Side-chain changes in a minibinder for 6-phosphogluconolactonase

The target is 6-phosphogluconolactonase from Gammaproteobacteria: MINQHLYKTKAELYQNVAEFCAQKLTHSLQQHNQASFIVPGGTTPAPVFDLLSKSDLDWSNITIAPSDERWLDSHHASSNEKLIRQTLLIHQASSAQFIGMKSEHKRAKDAQQQCSDRYEQIPTPYDVVMLGMGPDGHFASLFSGSEPIQQALDSHGEKSCIAINATGCKVAGEYTERMSMTLSAFLNSRHIILLFTGEEKLAIFEKAKQINDSSQLPICALIHQNKVPVDLFWAP

The starting design is a 70-residue minibinder: MPKYGNKEDWDPDLLALVEAWADPDMDLEDVYEAFGDYLKEKKGPEVEEEFLSALLDYKAEREAERRRRQ

Folding the sequences together gives this model.
Amino acid sequence: MINQHLYKTKAELYQNVAEFCAQKLTHSLQQHNQASFIVPGGTTPAPVFDLLSKSDLDWSNITIAPSDERWLDSHHASSNEKLIRQTLLIHQASSAQFIGMKSEHKRAKDAQQQCSDRYEQIPTPYDVVMLGMGPDGHFASLFSGSEPIQQALDSHGEKSCIAINATGCKVAGEYTERMSMTLSAFLNSRHIILLFTGEEKLAIFEKAKQINDSSQLPICALIHQNKVPVDLFWAP
Amino acid sequence: MPKYGNKEDWDPDLLALVEAWADPDMDLEDVYEAFGDYLKEKKGPEVEEEFLSALLDYKAEREAERRRRQ
Repeated sequence: MINQHLYKTKAELYQNVAEFCAQKLTHSLQQHNQASFIVPGGTTPAPVFDLLSKSDLDWSNITIAPSDERWLDSHHASSNEKLIRQTLLIHQASSAQFIGMKSEHKRAKDAQQQCSDRYEQIPTPYDVVMLGMGPDGHFASLFSGSEPIQQALDSHGEKSCIAINATGCKVAGEYTERMSMTLSAFLNSRHIILLFTGEEKLAIFEKAKQINDSSQLPICALIHQNKVPVDLFWAP
Repeated sequence: MPKYGNKEDWDPDLLALVEAWADPDMDLEDVYEAFGDYLKEKKGPEVEEEFLSALLDYKAEREAERRRRQ
């Protein structure tokens, strides 16, 4: 069951997502003296990160890590790490611990094991996982038709991170070499947030509720599972 | 320090918006409230991503300049 939070404006959306994240992180800090926050890149979450960066949380006890990454230098414009550092790891949140995916390996495939090993340092279950959704139904870098998408969507898989080759996947754009957390890793979490805007993406979400076919729409794997609560935050 | 090509290659309208809105105290919420629909509908998601990256770089440069003056 997906809890749906539908807003009339993007301003309301950003404020409410930020408040929801802050509330869940605060609860985890109170219960466990630490919290983990898994975050995506992209233009939609950036205003939420900016708001969160100013929140009065105990950030030094929060670990932040990306859900996926373009295999690009961390100073590249399309690096999710760059975006996260420029929009979230500022202001009050500058004291948070960050664990990134990109390493000096030339190929994501060669870095896969070391990335998974680094991610084992992140407290689990992950306290808050924020994800977007593309117009093709992908989440993180889990694109339909990518290699090895079936392994990445295995809910019983053991690896936290997997290299994805999205060559041939139009929505992946120019940077098709990716590192992504796996579905099984995302399902080892306390709260999952889906964040996207616009009528087109809402229609894809509604289609995914009906068809339950993750090979066609990867987001189906999140929608039709019952292990972790999922909250959709949307505005037009 | 252009990271993704020369400024001369950018869409002049986007460069003007970046230069106008790259204030160290700028809130991204306000930027997207003012221009979010325009960027998404008229320019597309790739241009929207490019705009955000440029805006954040210019903001960081202006923030660093302000800190050096303090």

All structures and binding effects described here come from computation, not from measurement.

The first round combines Y4F, L28K, L52Y and S53H, and the variant ranks far lower than the starting design, which remains the working design. No reliable binding arrangement emerges. In the original binder, loop residue Y4 has no lasting contact, while L28 in helix 2 rests against the target's A46, P47, D50 and T87. In helix 3, L52 meets the target's T43 and L83, and S53 meets A77. Added charge or bulk could spoil these fits, but no individual change can be blamed.

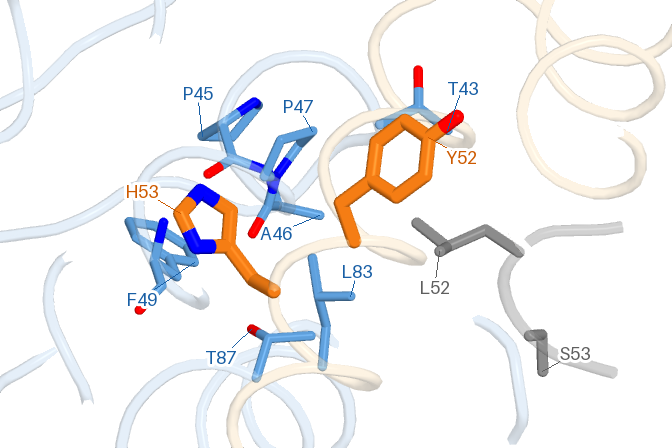
Binder changes S53H and L52Y are overlaid near target T43, P47, L83 and T87, with old side chains gray, new ones orange and target residues blue. The close-ups each come from a single predicted structure, whose polar contacts are dashed; a bond that most other predictions lack is treated as absent in the text.

The second round makes E29A in helix 2, which is expected to help. The glutamate lies against the target's Y14 and hydrogen-bonds to Q15, whereas alanine keeps only the Y14 contact. A small nonpolar group may suit this aromatic neighbor better than a carboxylate, which is costly to strip of water. E29A enters the working design.

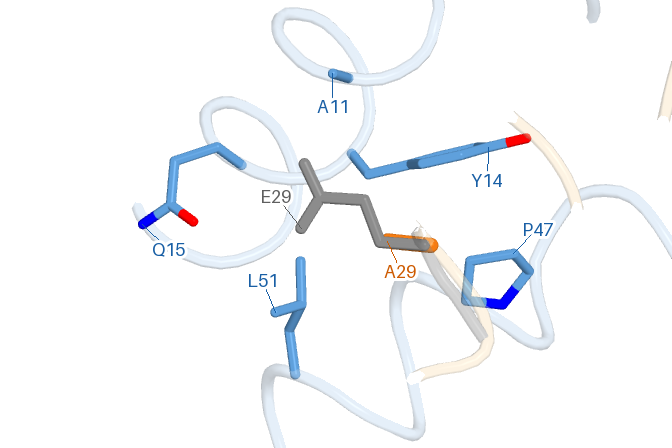
Binder change E29A is shown with target Y14, Q15 and L51.

Round three tries E33D, E48V, S53P and D57T, for a large predicted loss, and the set is dropped. The variant cannot be placed on the target with confidence. Beforehand, E33 in helix 2 only grazes the target's K10 and A11. In helix 3, E48 hydrogen-bonds to target T43, and D57 forms a salt bridge with K82 and a hydrogen bond with Q86. Valine cannot make that side-chain bond, threonine lacks the charge, and proline tends to break helices, so several causes are plausible.

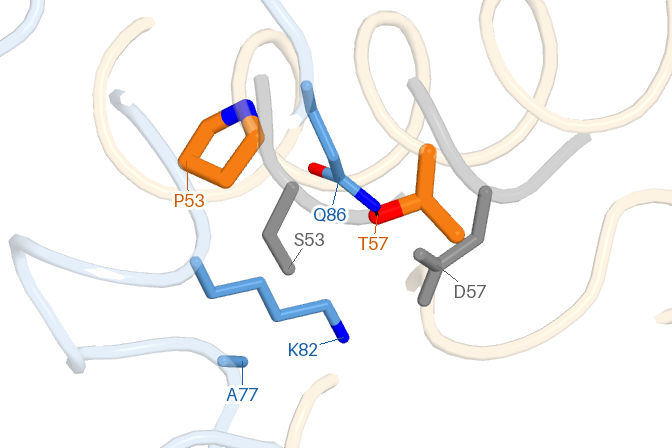
Binder changes D57T and S53P are shown with target A77, K82 and Q86.

In round four, L28Y, E33Y, E48T and D57N together are predicted to be severely damaging and are not kept. The model again finds no dependable placement. Asparagine removes the charge that pairs with the target's K82, threonine shortens the reach toward T43, and the tyrosines add bulk to the binder's helix 2. Their separate effects are unknown.

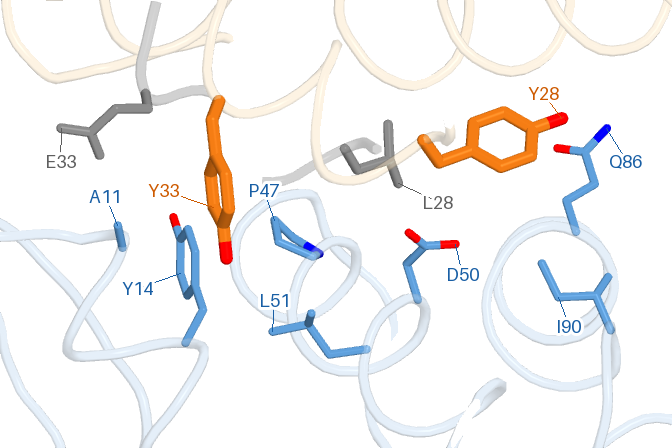
Binder changes L28Y and E33Y are shown with target A11, Y14, P47 and D50.

Round five makes Y32M in helix 2, and the variant ranks lower than the working design, which stands. The tyrosine spans the target's Y14, T43 and P47. Methionine retains T43 and P47 but loses Y14, and the salt bridge from binder loop residue D27 to target K54 also disappears. A broad, rigid ring seems to cover this patch better than a flexible chain.

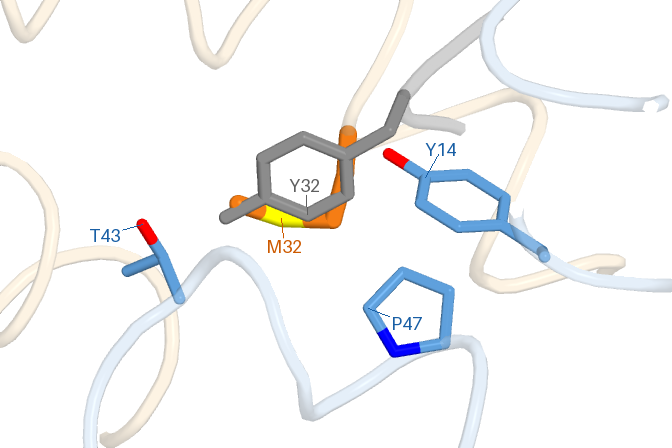
Binder change Y32M is shown with target Y14, T43 and P47.

Round six combines D27E, Y32D, E48R and S53V, which are expected to hurt greatly and are set aside. E27 preserves the salt bridge to target K54, and V53 touches A77 and K82. However, D32 trades the ring's contacts for a salt bridge with target K10, while the binder's D37 loses its own bridge to that lysine. R48 only brushes T43, and the backbone hydrogen bond from binder L28 to target D50 is gone. New contacts with the target's G42, A77 and S78 evidently do not compensate.

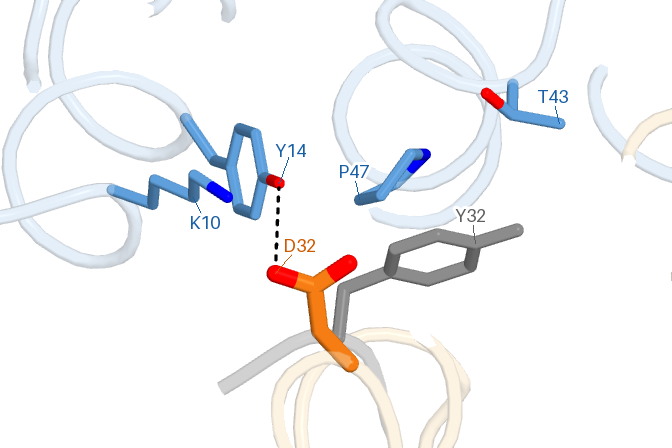
Binder change Y32D is shown with target K10, Y14, T43 and P47.

L28H, in round seven, gives a predicted loss, so leucine stays. The leucine sits against the target's A46, P47 and D50, whereas histidine leaves that patch and hydrogen-bonds to K54. The binder moves, its Y32 gaining a hydrogen bond to target D50 while D27 loses K54 and A29 loses Y14. A polar ring appears to be a poor substitute for nonpolar packing here.

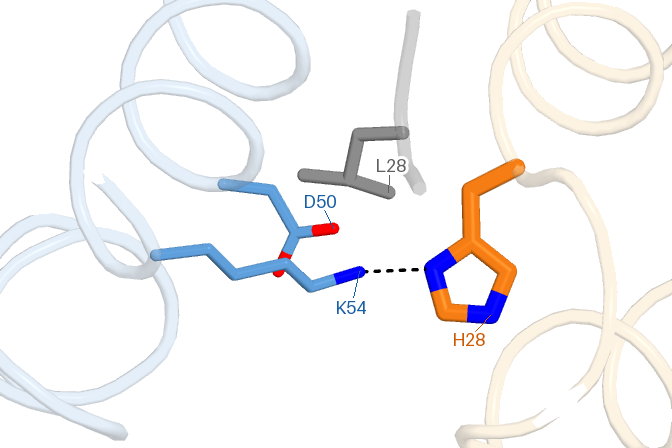
Binder change L28H is overlaid beside target D50 and K54.

Round eight tests W21F in helix 1, which is expected to hurt and is not adopted. Neither ring touches the target consistently, so the contacts do not explain the result.

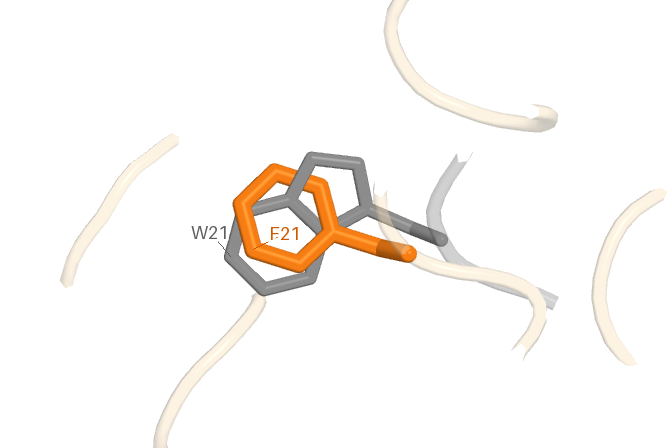
Binder change W21F is shown, with no target residue near enough to be drawn.

With L28V in round nine, the design ranks far lower, and the change is rejected. No credible complex is obtained. Valine is nonpolar but shorter than leucine, so it may fail to reach across the target's A46, P47 and D50, and its branching next to the backbone is less favorable in a helix. Hydrophobicity alone seems insufficient.

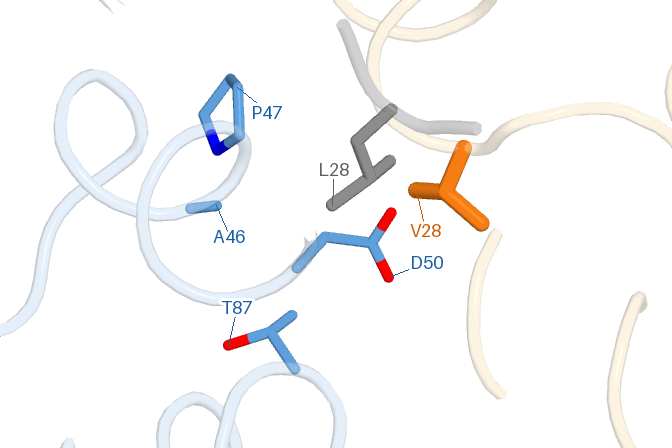
Binder change L28V is shown with target A46, P47, D50 and T87.

Round ten introduces A29F, a large predicted loss that leaves the working design as it is. Alanine touches the target's Y14, but phenylalanine settles on A46, P47 and D50 as the binder repositions. The neighboring L28 loses A46, P47 and its backbone bond to D50. The large ring apparently competes for the leucine's site, suggesting that binder position 29 is best kept small.

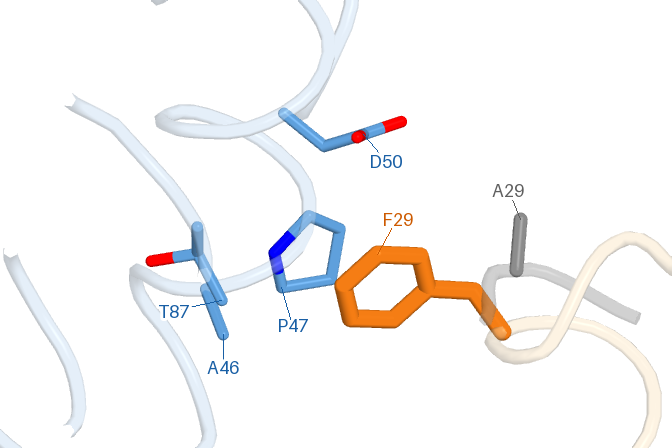
Binder change A29F is overlaid near target A46, P47, D50 and T87.

In round eleven, L28N is predicted to be highly damaging and is discarded. The variant has no trustworthy position on the target. Asparagine branches like leucine but would bring a polar amide to the target's A46 and P47. Taken with histidine and valine, this suggests that the site needs both leucine's reach and its nonpolar surface.

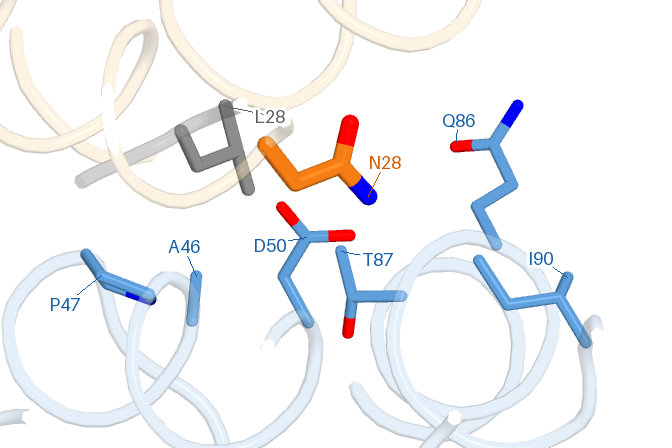
Binder change L28N is overlaid near target A46, P47, D50 and T87.

Round twelve makes P24E in helix 1, which is predicted to be advantageous and is carried forward. The proline has no regular contact, while glutamate lies against the target's H91. Elsewhere, binder W21 gains a hydrogen bond to target D50, D27 meets L51, and Y32 bonds to the backbone of T43. Binder D37 loses target K10, and E48 loses T43. The benefit may come from the new contacts or from relieving proline's constraint on the backbone.

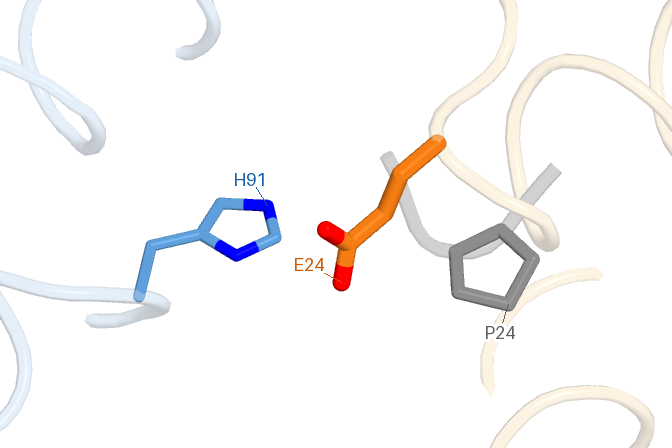
Binder change P24E is overlaid beside target H91.

Round thirteen brings together W21F, M26I, K43L and K59R, and the variant ranks higher, becoming the working design. In helix 3, K59 only skims the target's I90, but R59 forms a salt bridge with D50 and a hydrogen bond to the backbone of Q86. Arginine's branched, charged tip is well suited to serving both. F21 gives up tryptophan's bond to D50, and neither I26 in the loop nor L43 in helix 2 holds a target contact.

Binder A29 also gains target L51, and E33 bonds to the backbone of K10 and A11, while the contacts newly made by E24, D27 and Y32 in the previous round lapse. R59 is an appealing explanation, but it is not tested alone. Nor can W21F be credited, having ranked lower by itself in an earlier background.

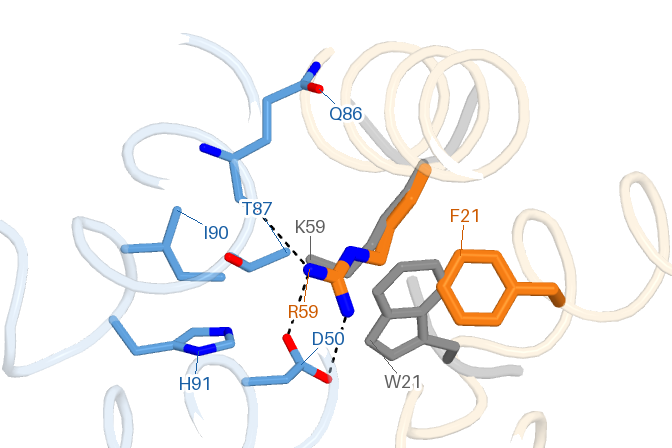
Binder changes K59R and W21F are shown with target D50, Q86 and I90.

Round fourteen returns to Y32M, now a large predicted loss, and tyrosine is retained. Of the ring's contacts with target Y14, T43 and P47, methionine keeps only P47. Although binder E33 gains contact with target K10, L28 loses its bond to D50, A29 loses L51, and E49 loses its salt bridge to R70. The ring may therefore help to seat both contacting helices.

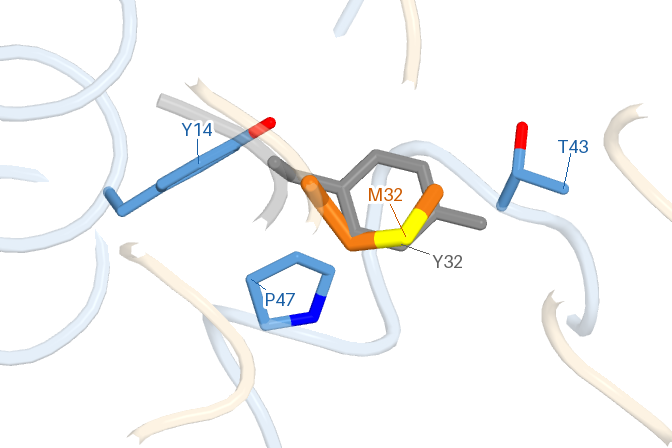
Binder change Y32M is shown with target Y14, T43 and P47.

In round fifteen, D27N, L28Y, E33I and R59Q are expected to hurt considerably and are not kept. N27 hydrogen-bonds to the target's D50, removing a clash of negative charges but also the salt bridge to K54. Y28 touches D50 and T87 and bonds to the backbone of A46, without covering P47. I33 exchanges hydrogen bonds to the K10 and A11 backbone for contact with Y14 and P47, and Q59 loses its hold on the target. Binder Y32 also leaves Y14, and L52 leaves L83. The lost salt bridges and rearranged packing may both contribute.

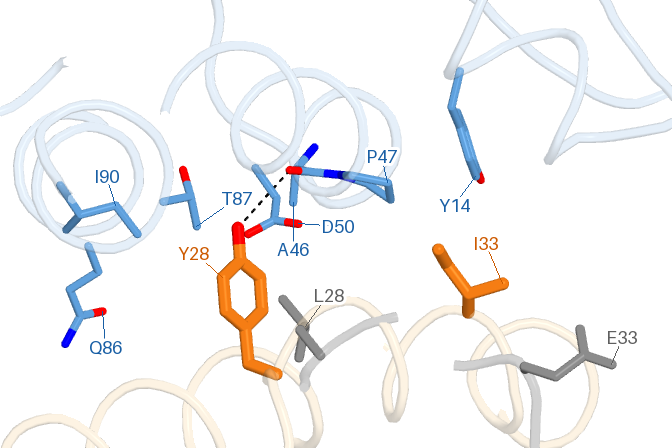
Binder changes L28Y and E33I are overlaid near target Y14, A46, P47 and D50.

The best design overall is that of round thirteen, which carries W21F, P24E, M26I, E29A, K43L and K59R. It ranks far higher than the start, and its interface is predicted with confidence.

Its sequence is: MPKYGNKEDWDPDLLALVEAFADEDIDLADVYEAFGDYLKEKLGPEVEEEFLSALLDYRAEREAERRRRQ

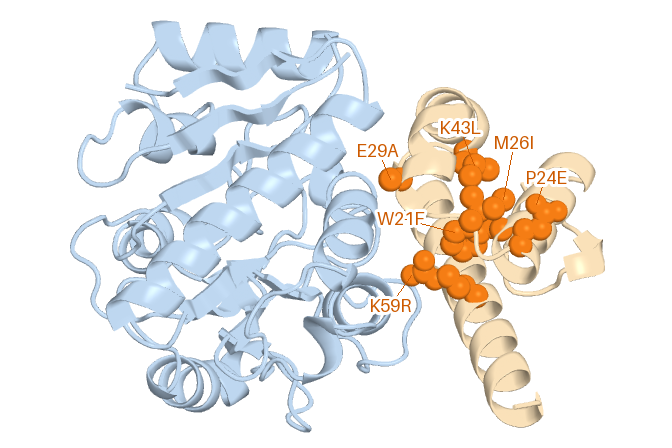
The final complex is shown with the target pale blue, the binder pale orange and the side chains that differ from the start as orange spheres.

For this target, the predictions favor a closely fitted, largely nonpolar face on the binder's helix 2. Position 28 calls for leucine against the target's A46, P47 and D50, position 29 for a small residue such as alanine beside Y14 and L51, and position 32 for tyrosine across Y14, T43 and P47. These preferences have the best support, since they rest on single changes.

The remaining positions are supported mainly by modelled contacts. On helix 3, leucines at 52 and 56 cover the target's T43, L83, Q86 and T87, with a small serine at 53 beside A77. Acidic binder residues at 27, 37, 49 and 57 pair with the target's K54, K10, R70 and K82, respectively, and arginine at 59 pairs with D50. Glutamates at 33 and 48 hydrogen-bond to the target's K10 and A11 backbone and to T43. The predictions argue against polar or shorter side chains at 28, a bulky ring at 29 and removal of the ring at 32, even where such changes create new contacts.